The target was an SRPBCC domain-containing protein from a Rhodothermaceae bacterium, possibly a single domain of it: MFGIYHDVVLDIAPAKVFTAFSTETGLNSWWTDRCKADRRIGGTYEFYFDPDYHWSAEVIELTESKQITWIFTQADRDWTGTKLSFNLIHSDGKLLLRMEHTGWKARNHHFRHSSYWWAQYLRKLKESLVTTPE

The starting binder was a nanobody, numbered here sequentially along its chain: QVQLQESGGGLVQPGGSLRLSCSASGSTKHINIMGWYRQALGKQRELVANIALFGSTNYIDSVKGRFTISRDNAKNMVYLQMNSLKPEDTAVYFCNAIKILFPVEGAIYDYWGQGTQVTVSS

Co-folded model of the target and the binder:
Amino acid sequence: MFGIYHDVVLDIAPAKVFTAFSTETGLNSWWTDRCKADRRIGGTYEFYFDPDYHWSAEVIELTESKQITWIFTQADRDWTGTKLSFNLIHSDGKLLLRMEHTGWKARNHHFRHSSYWWAQYLRKLKESLVTTPE
Amino acid sequence: QVQLQESGGGLVQPGGSLRLSCSASGSTKHINIMGWYRQALGKQRELVANIALFGSTNYIDSVKGRFTISRDNAKNMVYLQMNSLKPEDTAVYFCNAIKILFPVEGAIYDYWGQGTQVTVSS
Repeated sequence: MFGIYHDVVLDIAPAKVFTAFSTETGLNSWWTDRCKADRRIGGTYEFYFDPDYHWSAEVIELTESKQITWIFTQADRDWTGTKLSFNLIHSDGKLLLRMEHTGWKARNHHFRHSSYWWAQYLRKLKESLVTTPE
Repeated sequence: QVQLQESGGGLVQPGGSLRLSCSASGSTKHINIMGWYRQALGKQRELVANIALFGSTNYIDSVKGRFTISRDNAKNMVYLQMNSLKPEDTAVYFCNAIKILFPVEGAIYDYWGQGTQVTVSS
């Protein structure tokens, strides 16, 4: 089993960062075209990527303003069964966003592609927090 | 899904300037690279300049120092400022957008505008 790991250093309040990766409005600001979020352990997130893609994941860990983990239940051959987590870690007066995407069966092209694009999309997330009006 | 509309072309004398604009509409969230290509009569379409989501740019050598590409992500706009225009710059200029749909493998979409004529009279 293989994983993708990225750390992003932020100078932003934990609750604002958590909102960005856990809520419908937050996810739509940097990643999804549309999202339906049932934000509770055992809840289902529906991720929509236009024009034709609808993926689903179940929340398996959740601590408000700290951490969320999903397991993908309906995606493609590679993402189904993988786990995605975002953790907010306080270290030396700074906030660290730790992204982990684990449970990959192979380091195939899609894995390598996802590793690169995760970094790009985490940058979109960080920039969305700087430009959010309130 | 994505429509591109160019504007700002026209007739200009050598040494003059034009600013091309391109507006993207429709499903624009995942547009990664935007750019300008040109096609002179009887020639192949060639890259002029492109700009990535976070501002990294590329230019063909013949326009470096004269043309500047820029991008407004909030408005889904890309611009080409063309200064010190030469007769050799005469062409139809096409806006291009590349959508890369993460997380889907192989979901790369290439969109083209209808083109705007730039004519530099000698």

The site was rich in aromatic residues. Target helices supplied Trp31, His109, His110 and a stretch from His113 to Glu127 that included Trp117, Trp118, Tyr121 and Lys124. Strands supplied Asp33, Phe49, Tyr53 and Trp55, and loops added Asp50 and Trp79. The binder's CDR3 lay among the aromatics, CDR1 reached Asp33 and Tyr121, and CDR2 rested near Lys124. All structures and binding effects described here were computed, not measured.

The first variant changed leucine 53 to phenylalanine and phenylalanine 102 to asparagine, and its predicted binding trailed far behind that of the starting sequence. In CDR2, either residue at 53 lay against target Lys124. In CDR3, Phe102 had nestled among target Trp31, Trp79, Ser114, Trp117, Trp118 and Tyr121, whereas asparagine hydrogen-bonded to Trp31 and packed only against Trp117 and Tyr121. A small polar group probably suited this aromatic pocket poorly, though the pairing left the cause open.

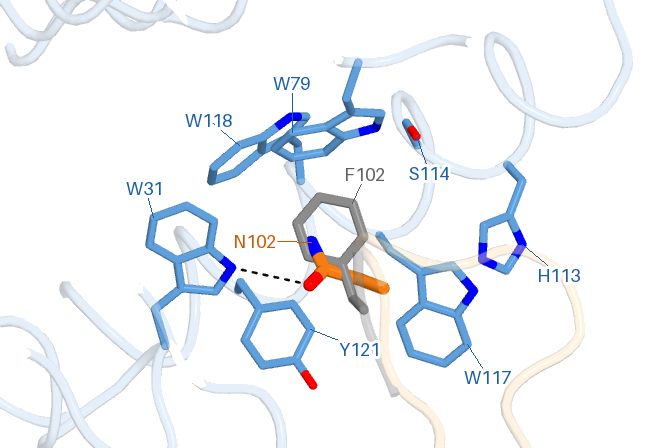
Phenylalanine 102 to asparagine among target Trp31, Trp79, Trp117, Trp118 and Tyr121, with the old side chain gray, the new one orange and target residues blue. Throughout, dashed lines are the polar contacts of just the one model drawn; the discussion ignores those that don't recur across predictions.

As far as binding the target went, serine 27 to threonine with leucine 53 to lysine was predicted to be strongly detrimental. Thr27 in CDR1 settled against target Asp50, which serine had only grazed. Lys53 still touched target Lys124 but brought a positive charge beside it, making repulsion a plausible contributor.

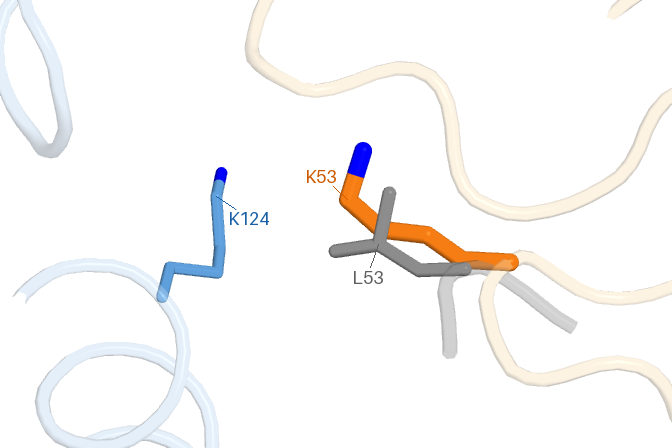
Leucine 53 to lysine beside target Lys124.

Modelled binding after phenylalanine 54 to serine was much weaker. The CDR2 ring had covered target Arg123, Lys124 and Glu127, while serine made no lasting contact. Charged side chains have nonpolar stems, and these apparently offered a useful surface for a ring to lie on.

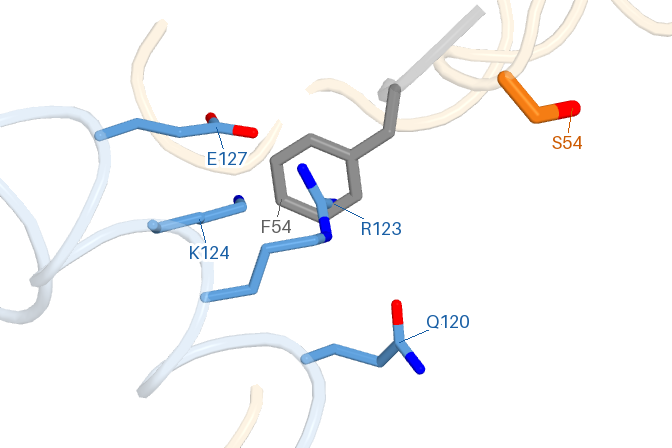
Phenylalanine 54 to serine near target Arg123, Lys124 and Glu127.

Predicted binding by the variant with leucine 53 to tyrosine and proline 103 to valine surpassed that of the starting sequence. Binder Tyr53 kept the contact with target Lys124, and Val103 in CDR3 packed, as proline had, against target Trp31, Phe49, Trp55 and Trp79. The backbone hydrogen bond to target His110 moved from binder position 103 to 102, suggesting that the loop had resettled without proline's constraint. Neither substitution could be credited alone, and both were carried forward in the new parent sequence.

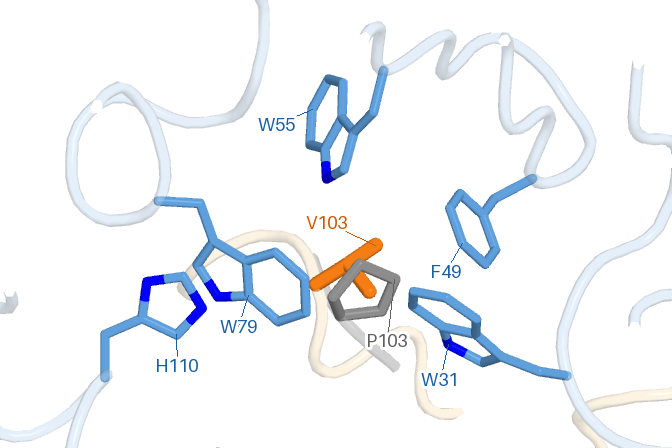
Proline 103 to valine among target Trp31, Phe49, Trp55 and Trp79.

Combining phenylalanine 102 to isoleucine with valine 104 to tryptophan was computed to be detrimental. Isoleucine touched the same pocket residues as the ring had, and Trp104 in CDR3 kept target Tyr53 but exchanged Trp55 for Asp76. Binder His30 also lost its hydrogen bonds to target Asp33 and Tyr121. The altered shapes may have disturbed the fit, despite new backbone hydrogen bonds.

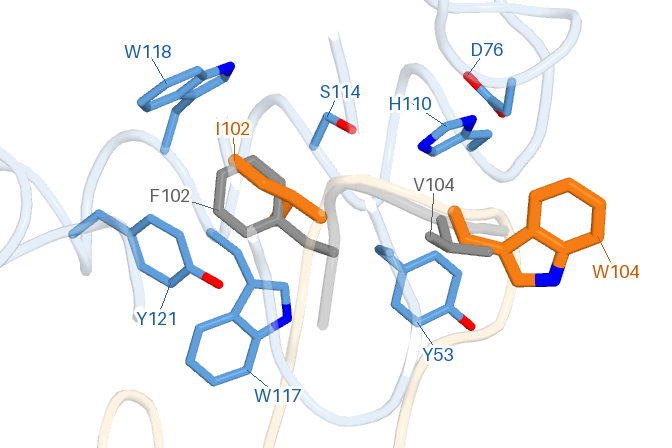
Phenylalanine 102 to isoleucine and valine 104 to tryptophan, with target Tyr53, Asp76, Trp117 and Tyr121.

After lysine 99 to leucine and valine 103 to proline, binding was expected to be weaker. Lys99 in CDR3 had hydrogen-bonded to the backbone of target Asp50, which leucine's side chain could not do, and the leucine found no stable partner. Proline kept most of valine's packing but not target Trp31. Either substitution could have been responsible.

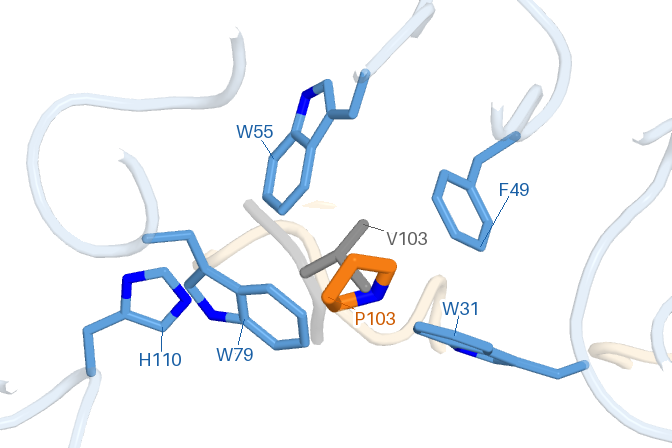
Valine 103 to proline near target Trp31, Phe49, Trp55 and His110.

The phenylalanine 102 to serine variant fell far short of the parent sequence in predicted binding. Serine retained target Trp117 and Tyr121 but no longer reached Trp79, Ser114 or Trp118. A new salt bridge between binder Lys99 and target Asp33 did not compensate. This substitution isolated position 102 and supported the inference that its pocket needed filling with a large nonpolar group.

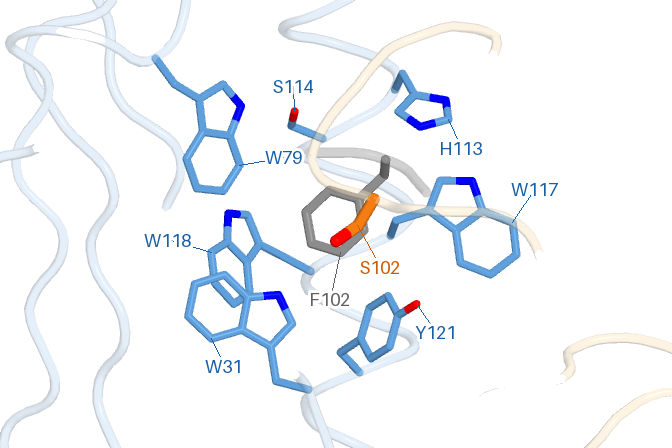
Phenylalanine 102 to serine among target Trp79, Ser114, Trp117, Trp118 and Tyr121.

For binding, tyrosine 53 to aspartate together with glutamate 105 to serine was unfavorable in the models. Asp53 replaced ring packing with a salt bridge to target Lys124. Ser105 in CDR3 still touched target His110 but lacked glutamate's hydrogen bonds to His109 and the His110 backbone. Pairing opposite charges was not enough here, perhaps because such a bridge must compete with water.

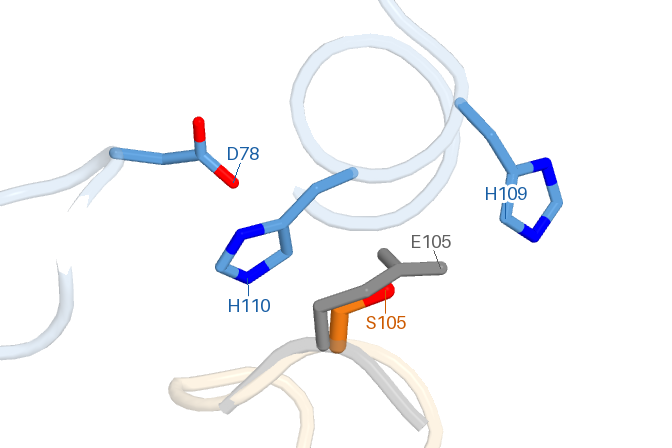
Glutamate 105 to serine near target Asp78, His109 and His110.

Computed binding after glutamate 105 to tyrosine was about the same, and the parent sequence was retained. Tyrosine gave up glutamate's hydrogen bonds and lay against target His109, His110 and His113. The added packing may have offset the loss, or those bonds may have contributed little.

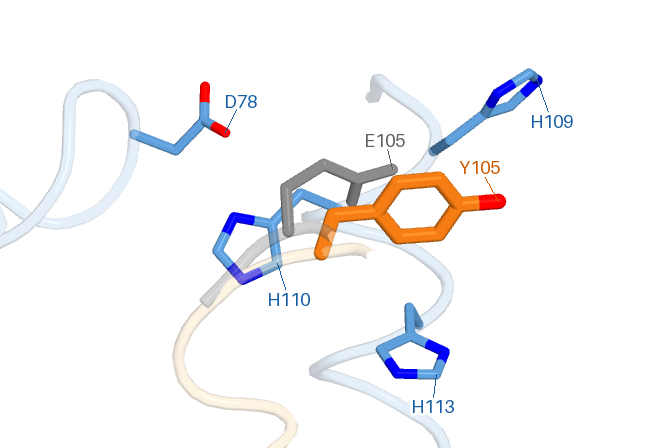
Glutamate 105 to tyrosine beside target His109, His110 and His113.

With phenylalanine 102 to methionine and glutamate 105 to histidine, predicted binding trailed that of the parent sequence. Methionine reached the same pocket residues as phenylalanine, plus target Trp31, while His105 rested on target His109 and His110 without hydrogen bonds. Since tyrosine had been tolerated at 105, suspicion fell on methionine, whose flexible chain might fit aromatic walls less well than a flat ring. The pair could not confirm this.

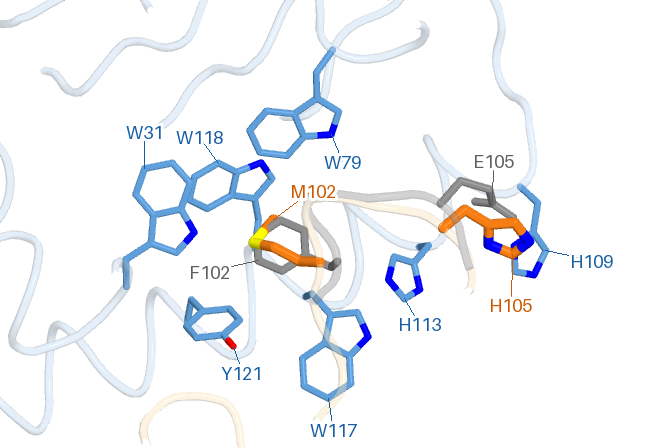
Phenylalanine 102 to methionine and glutamate 105 to histidine, with target Trp31, Trp79, His109 and Trp117.

As far as predicted binding went, glutamate 105 to aspartate was neutral and was not adopted. The shorter acid lost the hydrogen bonds to target His109 and His110 but still touched His110. It gained a backbone hydrogen bond to target Asp76 and sat near the like charge of Asp78. Position 105 appeared to accept quite different chemistry.

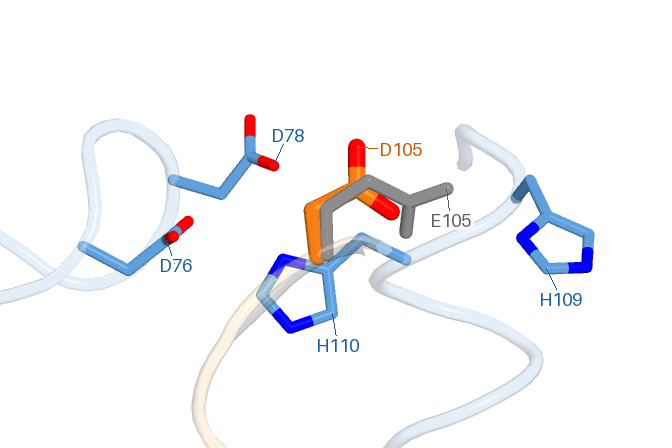
Glutamate 105 to aspartate near target Asp76, Asp78, His109 and His110.

Binding after asparagine 32 to tryptophan was predicted to be stronger. Asparagine in CDR1 had touched only target Trp117. Tryptophan kept that contact, extended along the helix over Gln120, Tyr121 and Lys124, and hydrogen-bonded to Tyr121. Its broad ring probably covered surface that the small amide had left unused. This variant became the parent sequence.

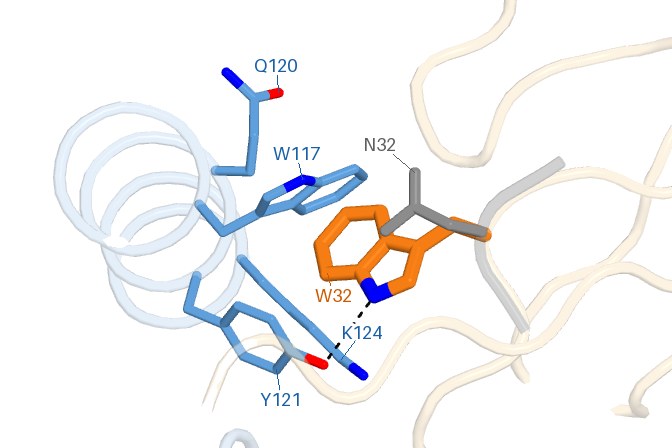
Asparagine 32 to tryptophan against target Trp117, Gln120, Tyr121 and Lys124.

Modelled binding by the valine 103 to tryptophan variant resembled that of the parent sequence, which kept its valine. Tryptophan added target Trp31 and Tyr121 to valine's partners, Phe49, Trp55 and Trp79. However, binder His30 lost its hydrogen bond to target Asp33, and binder Lys99 its bond to Asp50. The bulk seemed to fit at some expense to its neighbors.

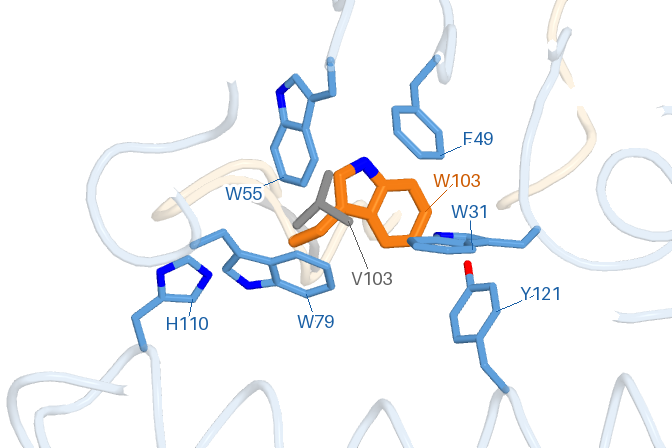
Valine 103 to tryptophan among target Trp31, Phe49, Trp55, Trp79 and Tyr121.

Histidine 30 to isoleucine with valine 103 to methionine was expected to harm binding. His30 in CDR1 had hydrogen-bonded to target Asp33, Tyr121 and the Trp31 backbone, whereas isoleucine only leaned on Tyr121. Methionine preserved valine's packing and added target Trp31. Because position 103 had tolerated a larger residue, the loss of histidine's polar contacts was the likelier, though unproven, cause.

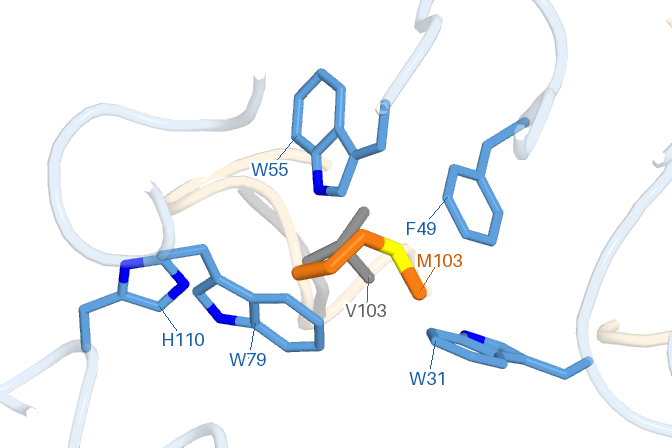
Valine 103 to methionine among target Trp31, Phe49, Trp55 and Trp79.

After phenylalanine 54 to tyrosine, computed binding was weaker. The ring stayed on target Arg123 and Glu127, but packing against Lys124 gave way to a hydrogen bond with its backbone. Accommodating the hydroxyl may have shifted the ring. As with serine, nonpolar contact here seemed to matter more than hydrogen-bonding ability.

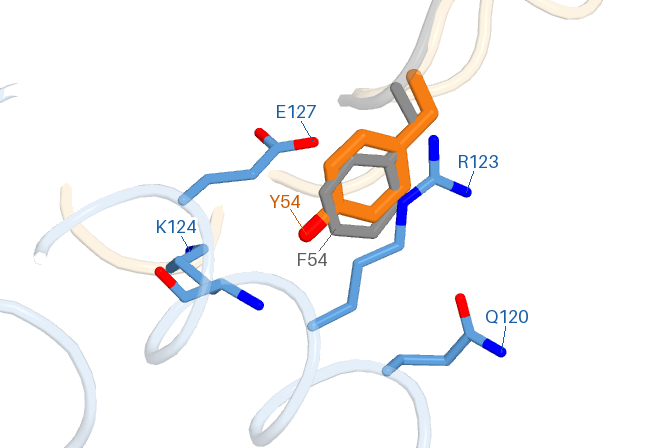
Phenylalanine 54 to tyrosine near target Arg123, Lys124 and Glu127.

Predicted binding by the variant with tryptophan 32 to asparagine and isoleucine 100 to glutamate lagged behind that of the parent sequence. Asn32 again touched only target Trp117. Glu100 in CDR3 stayed against Trp117 and hydrogen-bonded to target His113, but lacked isoleucine's backbone bond to Tyr121. Reversing a favorable substitution could account for the decline, so glutamate's own effect remained unclear.

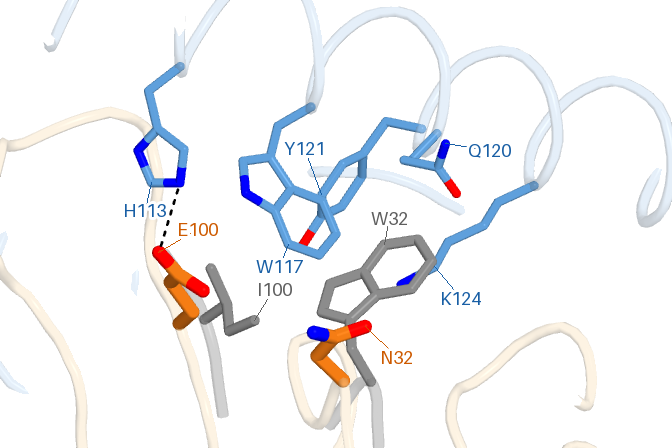
Tryptophan 32 to asparagine and isoleucine 100 to glutamate, with target His113, Trp117, Tyr121 and Lys124.

The best design overall combined asparagine 32 to tryptophan, leucine 53 to tyrosine and proline 103 to valine. It was predicted to bind far better than the starting nanobody, with a confidently modelled interface.

Its sequence was: QVQLQESGGGLVQPGGSLRLSCSASGSTKHIWIMGWYRQALGKQRELVANIAYFGSTNYIDSVKGRFTISRDNAKNMVYLQMNSLKPEDTAVYFCNAIKILFVVEGAIYDYWGQGTQVTVSS

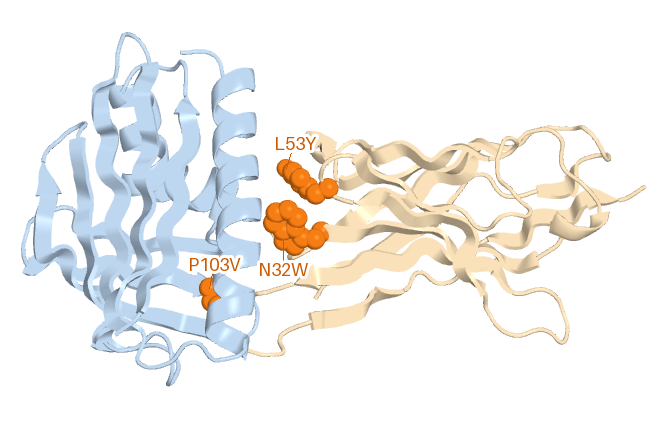
The final complex, with the target pale blue, the binder pale orange and side chains that differ from the start as orange spheres.

The predictions favored large rings at three binder positions: Phe102 in the pocket lined by target Trp79, Trp117, Trp118 and Tyr121, Trp32 along the helix from target Trp117 to Lys124, and Phe54 across target Arg123, Lys124 and Glu127. Around these, they favored a hydrophobic residue at binder 103, where valine sufficed, and an uncharged one such as tyrosine at binder 53. Paired substitutions gave less certain support for keeping binder Ile100 and Val104, along with the hydrogen bonds from binder His30 and Lys99. Binder position 105 was permissive, accepting glutamate, aspartate or tyrosine. The predictions weighed most clearly against small polar residues at binder 54 and 102, also against tyrosine at 54, and more tentatively against either charge at 53 or nonaromatic hydrophobic replacements for Phe102.